# Designing a nanobody against the Thoeris protein ThsB

The target was the Thoeris protein ThsB, a TIR-like domain-containing protein from Pseudomonadota.

Target sequence: MSLHQVHVFISHSWTYSGHYKTISSWIFDNNWRFGQAVVDFRNYSVPETNPILDAPNDKMLKEAIHRQIARSHVIVIPTGMYTHYSKWIGKEIDGSVQFGKPILAVNLRGAQRTASVVGRAASDFVAWNSSSVVTGIWNLYNQ

Starting nanobody, numbered sequentially along the chain: DVQLQASGGGSVQAGGSLRLSCVASQNISDFDVMGWYRQVPGSQRERVALILKSGSTNAGSVEGRFTISRDNAKNSIYLQMNNLKPEDSAVYYCRAISDDDYWGQGTQVTVSS

Here is the predicted structure of the unmutated complex.
Amino acid sequence: MSLHQVHVFISHSWTYSGHYKTISSWIFDNNWRFGQAVVDFRNYSVPETNPILDAPNDKMLKEAIHRQIARSHVIVIPTGMYTHYSKWIGKEIDGSVQFGKPILAVNLRGAQRTASVVGRAASDFVAWNSSSVVTGIWNLYNQ
Amino acid sequence: DVQLQASGGGSVQAGGSLRLSCVASQNISDFDVMGWYRQVPGSQRERVALILKSGSTNAGSVEGRFTISRDNAKNSIYLQMNNLKPEDSAVYYCRAISDDDYWGQGTQVTVSS
Repeated sequence: MSLHQVHVFISHSWTYSGHYKTISSWIFDNNWRFGQAVVDFRNYSVPETNPILDAPNDKMLKEAIHRQIARSHVIVIPTGMYTHYSKWIGKEIDGSVQFGKPILAVNLRGAQRTASVVGRAASDFVAWNSSSVVTGIWNLYNQ
Repeated sequence: DVQLQASGGGSVQAGGSLRLSCVASQNISDFDVMGWYRQVPGSQRERVALILKSGSTNAGSVEGRFTISRDNAKNSIYLQMNNLKPEDSAVYYCRAISDDDYWGQGTQVTVSS
């Protein structure tokens, strides 16, 4: 039996949706095991009430996002959370590349433009369900 | 249910080429993501290359040697593998993603030195 703490950043939109809450509950509200590994997933996402939402300029926003990504092991981007490309997802992708963090894209149908942007940077894609998402995180963590 | 049939594997000497094919039982324009993965015994499946509905591709570490492509008329995706190395030996699986994940049965690629 081995114990692992895995830091997960989930991309979070200001046009708030249930998608974040669903993925968050799949990852953090359950006990996960993979063979002999017991995994403690920790949420390193930007919280809903984070003052970053009031950031006065693009540089401060970028720095705050990049700080959380730098502390994370795996970056989770649900494609359906963004109906359009935004400065937020661009900063998350740029930070993930800069700090060498793997991106797991979680596919939601109908988000084709966002899926294309994320797909060019993603380490892997998974379908929208709990086992696919959590297994995808574990696989990328161990690569 | 969705069925994916991979073929085109075989044995080849290092430096050689192979082209893998994956034929789907339904119209592949309906999938959001398709791709190729590979696995050696005792290891996890590794993503090789992805192609999105938009046509965008991502070949990761094999960029420049392997090219994924799609032919909607033939309901197929392909993996062109050039300059093959012994470390490319694996079972290659095709995958499709829409509401769920779908996997093919795989085709063996063996590269001898």

All structures and binding outcomes described here were computed, and none was measured in an experiment.

## CDR1 and CDR3 at the target's Asn107–Arg109 loop

The first mutant carried Asp30Val in CDR1. In the starting design, which served as the reference, Asp30 made a hydrogen bond through its backbone to the target's Arg109. The replacement was disfavored by the calculation. Valine kept no consistent contact with the target, and the binder's Asp101 also lost a hydrogen bond to the target's Ser132. Valine branches close to the backbone, which may have made the bonding geometry harder to hold.

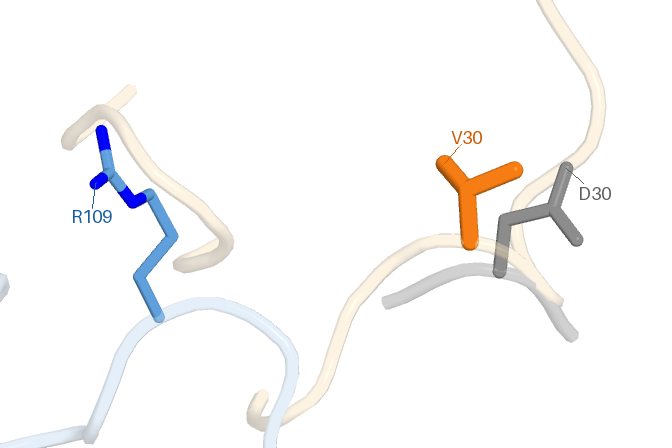
Asp30Val is shown beside the target's Arg109, with the old side chain in gray, the new one in orange and target residues in blue. These views use one predicted model apiece and draw its polar contacts as dashes; the description keeps to bonds found in a majority of the models.

Ile97Leu altered a CDR3 side chain that lay against the target's Asn107, Phe125, Val126 and Ala127. Computed binding stayed about level, and the reference was kept. Leucine touched the same four residues, suggesting that this largely nonpolar patch accepted either shape. Elsewhere, the binder's Asp99 gained a hydrogen bond to the backbone of the target's Gly110, while the bond from Asp101 to the target's Ser132 disappeared.

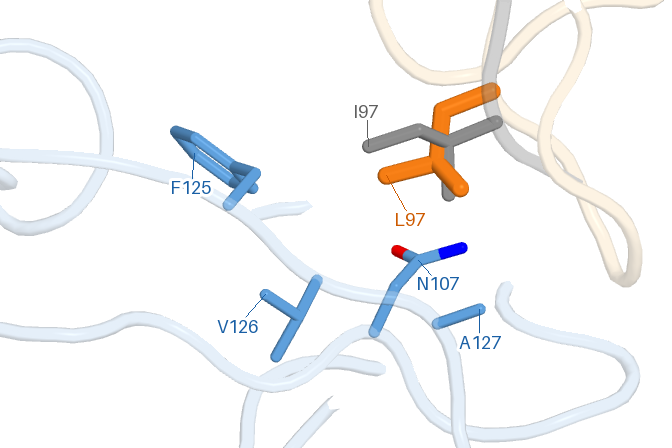
Ile97Leu is shown with the target's Asn107, Phe125, Val126 and Ala127.

Asp30Phe returned to the CDR1 residue whose backbone bonded to the target's Arg109. The calculation was indifferent to it, so aspartate stayed. Phenylalanine preserved the bond and also rested against the arginine. Taken with the valine mutant, this suggested that the backbone contact mattered more at position 30 than a negative charge.

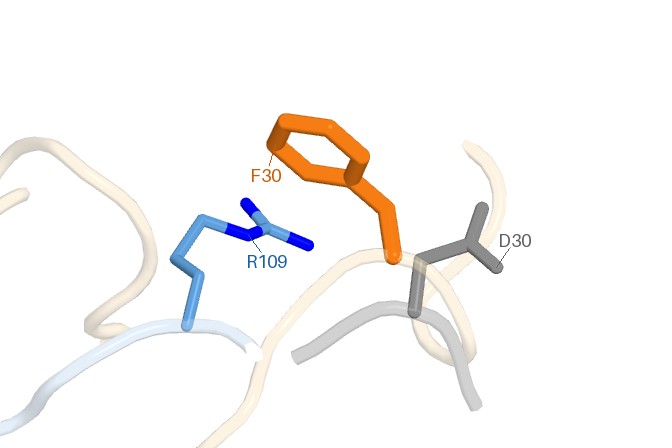
Asp30Phe is shown with the target's Arg109.

In CDR3, Asp99Tyr replaced another acidic residue that lay against the target's Arg109. The result was a large predicted loss. Tyrosine still touched the arginine, but two distant contacts vanished, those of the binder's Gln44 with the target's Asn139 and of its Asp101 with the target's Ser132. Removing a negative charge near arginine may have been costly, or the bulky ring may have shifted the binder. The contacts did not distinguish these explanations.

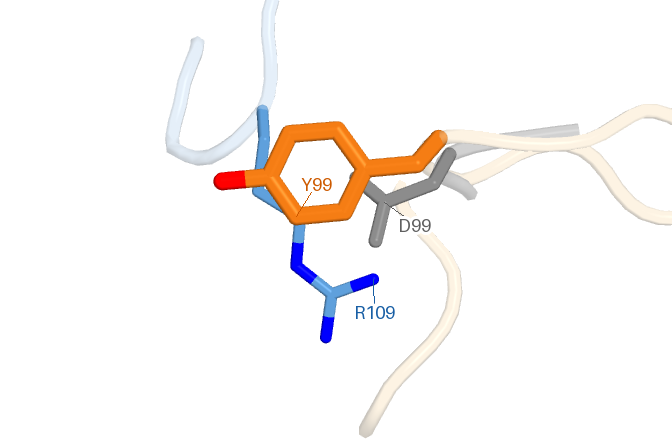
Asp99Tyr is shown with the target's Arg109.

## CDR2 along the target's helix

Ser56Asn enlarged a CDR2 residue that only grazed Ser116 and Arg120 on a target helix. Computed binding went down. Asparagine brushed Ser116 alone, although the binder's Asp99 gained a salt bridge to the target's Arg109. An amide that finds no hydrogen-bonding partner can give up contact with water for little return, which may have happened here.

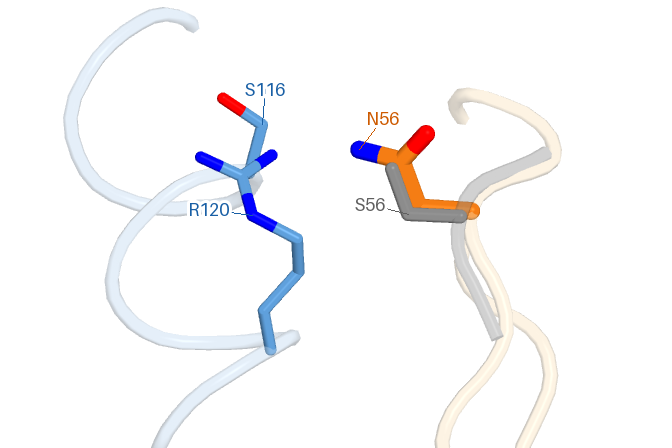
Ser56Asn is shown with the target's Ser116 and Arg120.

Ser56Ile put a nonpolar side chain in place of the same serine, with its faint contacts to the target's Ser116 and Arg120. This gave a predicted gain, and the mutant became the reference. Isoleucine settled against both residues. Arginine has a hydrocarbon stretch beneath its charged tip, so even this polar-looking site could plausibly suit a hydrophobic group better than an amide.

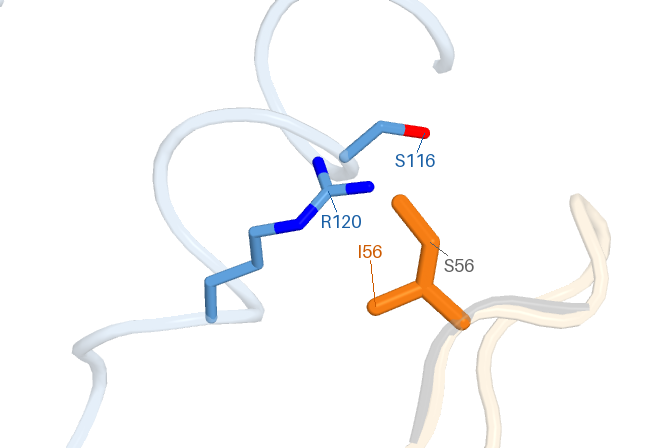
Ser56Ile is shown with the target's Ser116 and Arg120.

Leu52Thr shortened a CDR2 side chain that, in the new reference, contacted the target's Ala115, Ser116 and Phe125. The change was computed to be unfavorable, and leucine was retained. Threonine scarcely reached Ala115 and Phe125, and the binder's Asp32 stopped lying against the target's Arg109. The smaller, more polar residue probably left the space between the target's helix and strand poorly filled.

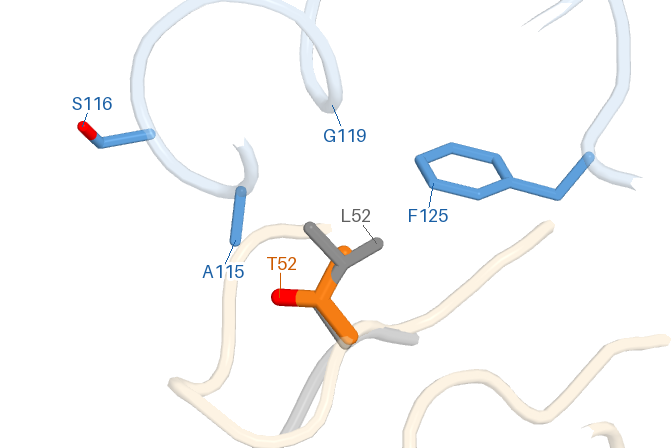
Leu52Thr is shown with the target's Ala115, Ser116, Gly119 and Phe125.

## CDR3 along the target's strand

Asp101Glu added one methylene group to a CDR3 residue that was hydrogen-bonded to the target's Ser132. The calculation favored it, and the reference now carried Ser56Ile + Asp101Glu. Glutamate kept the Ser132 bond while also touching the target's Ala127 and bonding to its backbone. The binder's Arg47 gained contact with the target's Asp124, although Asp32 lost its close fit against the target's Arg109. The extra reach probably let the same charged group serve two partners.

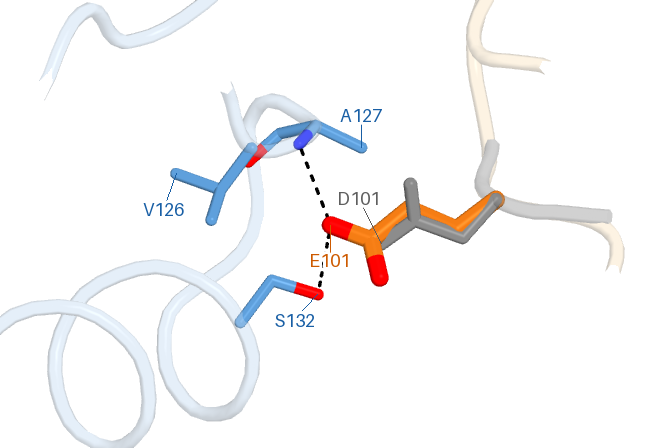
Asp101Glu is shown with the target's Val126, Ala127 and Ser132.

Arg95Leu replaced the CDR3 residue that formed a salt bridge with the target's Asp124 and a hydrogen bond to the backbone of its Phe125. Computed binding fell sharply, and arginine stayed. The mutant could not be placed reliably on the target, so its contacts were unknown. A leucine side chain can make neither interaction, which suggested that Arg95 anchored the binder to this strand.

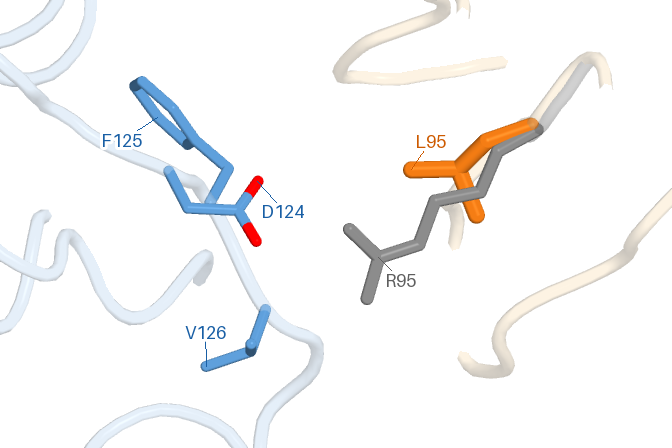
Arg95Leu, overlaid on the reference's pose, is shown with the target's Asp124, Phe125 and Val126.

## Around the target's Asn107 and Phe125

Ser98Asn changed a CDR3 residue that bonded through its backbone to the target's Asn107 and lay against its Arg109. There was no clear predicted gain or loss, and the reference stood. Asparagine kept both contacts, as was reasonable for a bond that did not use the side chain. Nearby, the binder's Asp32 traded its salt bridge with the target's Arg109 for simple contact, and the binder's Lys53 no longer sat near that like charge. These shifts may have offset each other.

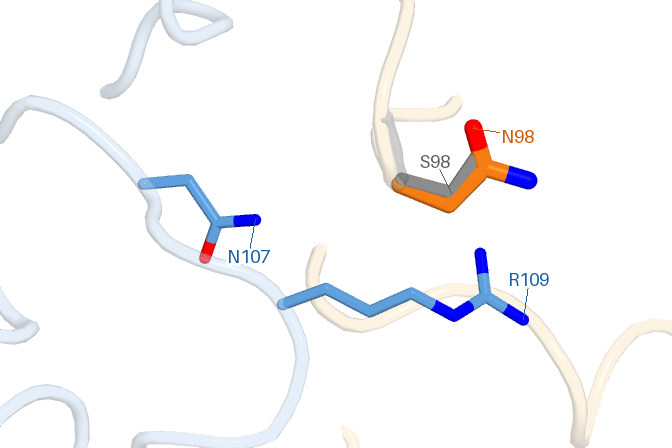
Ser98Asn is shown with the target's Asn107 and Arg109.

Val33Ile slightly enlarged a CDR1 side chain resting on the target's Phe125. It was computed to be neutral and was not adopted. Isoleucine reached the target's Asn107 as well as Phe125, while the binder's Arg47 lost contact with the target's Asp124. The site apparently had room for another methyl group but offered little reward for it.

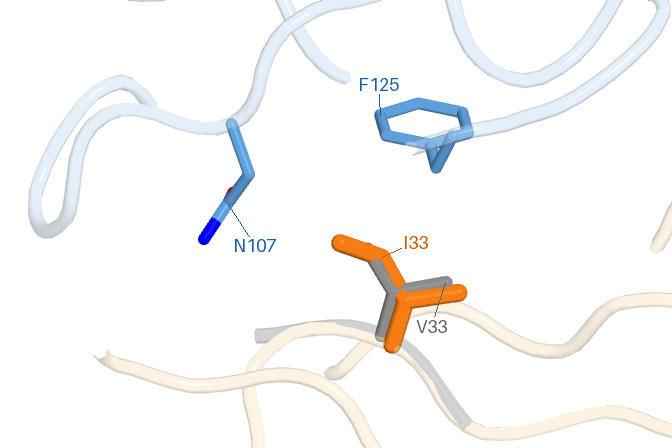
Val33Ile is shown with the target's Asn107 and Phe125.

Val33Arg exchanged the same neighbor of the target's Phe125 for a long, charged residue. The calculation strongly disfavored this mutant. No dependable binding arrangement emerged, so the reason could only be inferred. A site that accepted valine and isoleucine probably lacked the room, or the charged partner, that arginine would need.

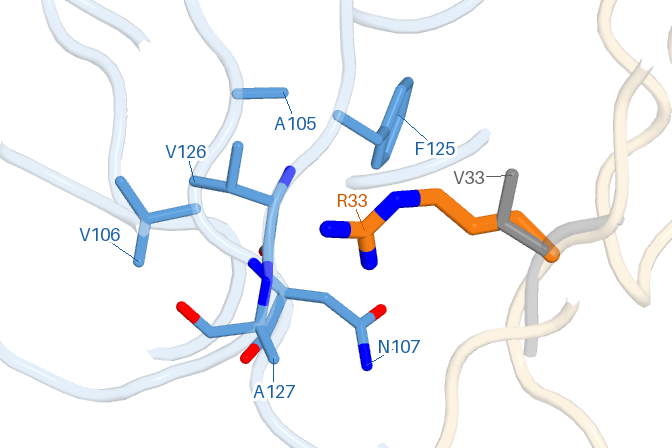
Val33Arg, overlaid on the reference's pose, is shown with the target's Ala105 to Asn107 and Phe125 to Ala127.

Ser98Gly removed the side chain from the residue that touched the target's Arg109 and made a backbone bond to its Asn107. Computed binding hardly moved, and serine remained. Glycine only skimmed Asn107, but the binder's Asp99 formed a salt bridge with the target's Arg109, and Lys53 was again clear of that positive charge. Such adjustments may have made up for the lost contacts.

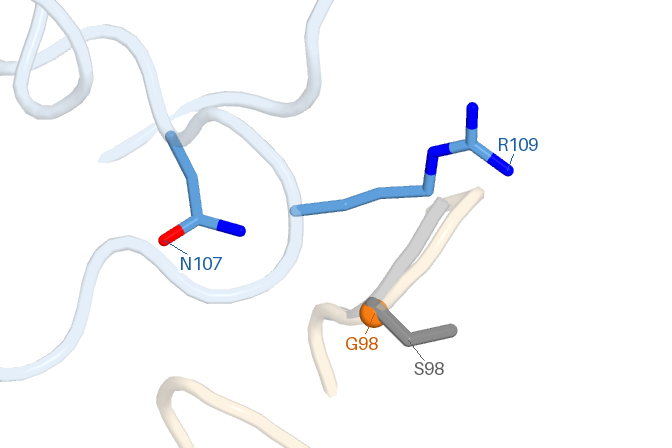
Ser98Gly is shown with the target's Asn107 and Arg109.

## The helix face and the neighboring loop

Ile56Val trimmed the CDR2 side chain lying against the target's Ser116 and Arg120. The calculation favored neither form, so isoleucine was kept. Valine maintained both contacts. Considered alongside serine and asparagine, the two residues suggested that a branched, nonpolar side chain mattered here more than its exact length.

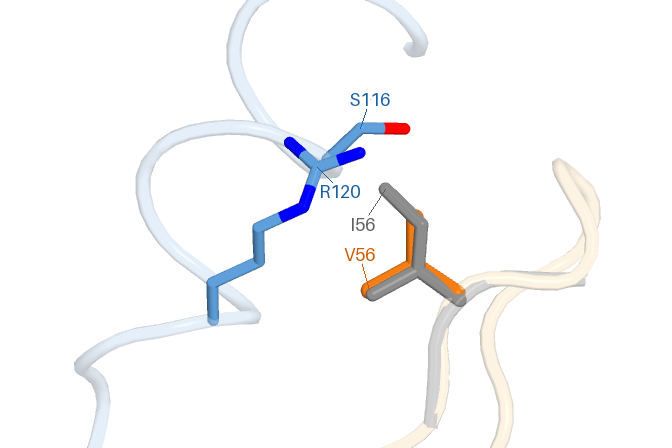
Ile56Val is shown with the target's Ser116 and Arg120.

Ser98Ile placed a hydrophobic residue at the CDR3 position that contacted the target's Arg109 and bonded to its Asn107. Predicted binding was essentially unchanged, as was the reference. Isoleucine touched Arg109 but lost the backbone bond. Among several nearby shifts, the binder's Asp32 gave up its salt bridge to the target's Arg109 and bonded to the backbone of Gly110. Position 98 thus seemed permissive, perhaps because its neighbors could rearrange.

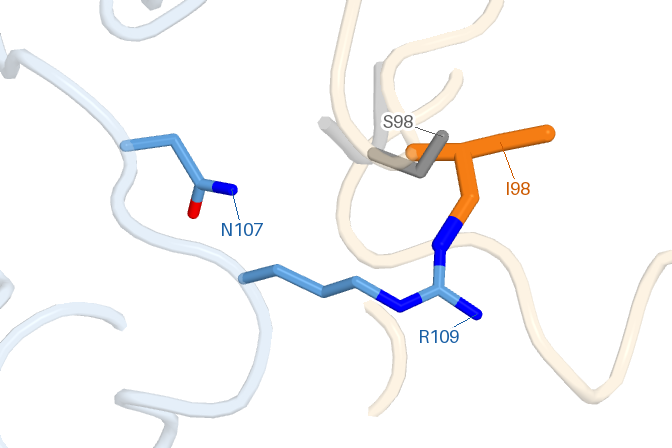
Ser98Ile is shown with the target's Asn107 and Arg109.

Asp32Glu lengthened a CDR1 residue that made hydrogen bonds to the target's Asn107 and Gln112 and a salt bridge to its Arg109. The change was computed to make little difference and was not carried forward. Glutamate lost those bonds, instead touching the target's Asn107 and Arg113 and bonding to the side chain and backbone of Thr114. The binder's Asp30 also lost its bond to the target's Arg109, while Asp99 gained one to Gly110. One polar network appeared to have been exchanged for another of similar worth.

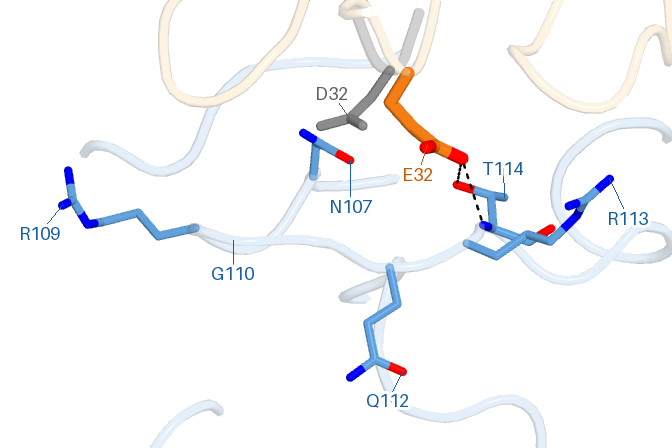
Asp32Glu is shown with the target's Asn107, Arg109, Gly110, Gln112, Arg113 and Thr114.

Asn58Asp converted an amide to a carboxylate in CDR2, where Asn58 made hydrogen bonds to the backbone of the target's Gly119, Arg120 and Ala122. A large predicted loss followed. Aspartate lost all of these bonds and retained only a glancing contact with Arg120. The end of a helix typically exposes backbone carbonyl oxygens, to which asparagine can donate hydrogen bonds and a charged aspartate cannot. This probably explained the cost of a replacement that changed the size so little.

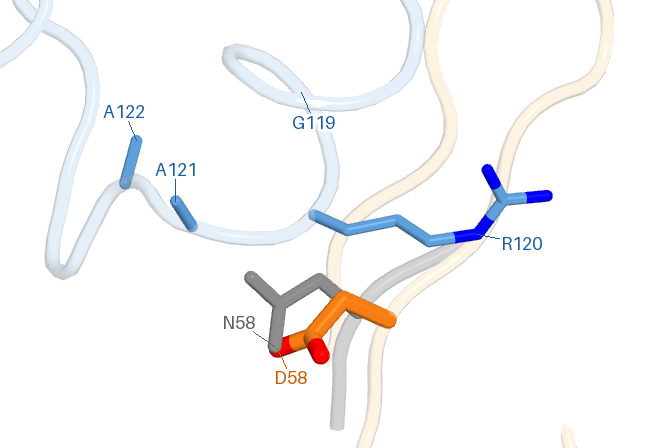
Asn58Asp is shown with the target's Gly119, Arg120, Ala121 and Ala122.

## What the target asks of a binder

The best design was Ser56Ile + Asp101Glu. The calculation strongly favored it over the starting nanobody, and its interface was predicted with confidence.

Final sequence: DVQLQASGGGSVQAGGSLRLSCVASQNISDFDVMGWYRQVPGSQRERVALILKSGITNAGSVEGRFTISRDNAKNSIYLQMNNLKPEDSAVYYCRAISDDEYWGQGTQVTVSS

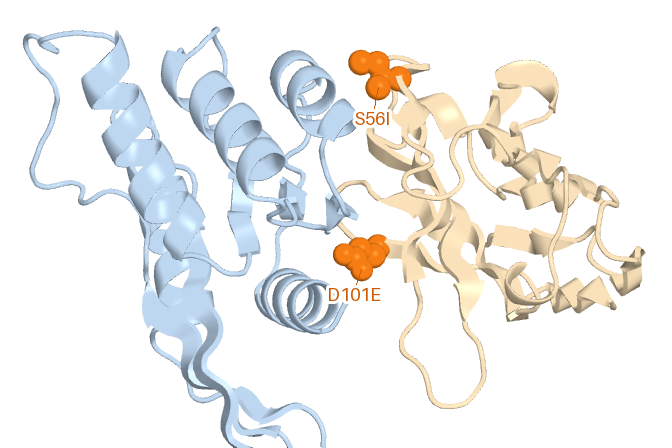
The final complex is shown with the target in pale blue, the binder in pale orange and the side chains that differ from the start as orange spheres.

The predictions favored two polar anchors on the binder: Arg95, paired with the target's Asp124 and the backbone of Phe125, and Asn58, bonded to the backbone at the end of the target's helix. Glutamate was preferred to aspartate at binder position 101, where it reached both the target's Ala127 and Ser132. The framework residues Tyr37 and Arg47 also contacted the target at Asp124, but were never varied.

Around the target's Phe125, the predictions favored nonpolar binder residues: valine or isoleucine at 33, leucine at 52, and isoleucine or leucine at 97. Against the target's Ser116 and Arg120, they favored isoleucine or valine at 56. Near the target's Arg109, they preferred aspartate to tyrosine at binder position 99, but accepted aspartate or phenylalanine at 30, either acidic residue at 32, and every residue tried at 98.

The largest predicted losses came from removing the charge of Arg95, putting an acid at 58, placing arginine at 33 or introducing tyrosine at 99. The calculation also weighed against valine at 30, threonine at 52 and asparagine at 56.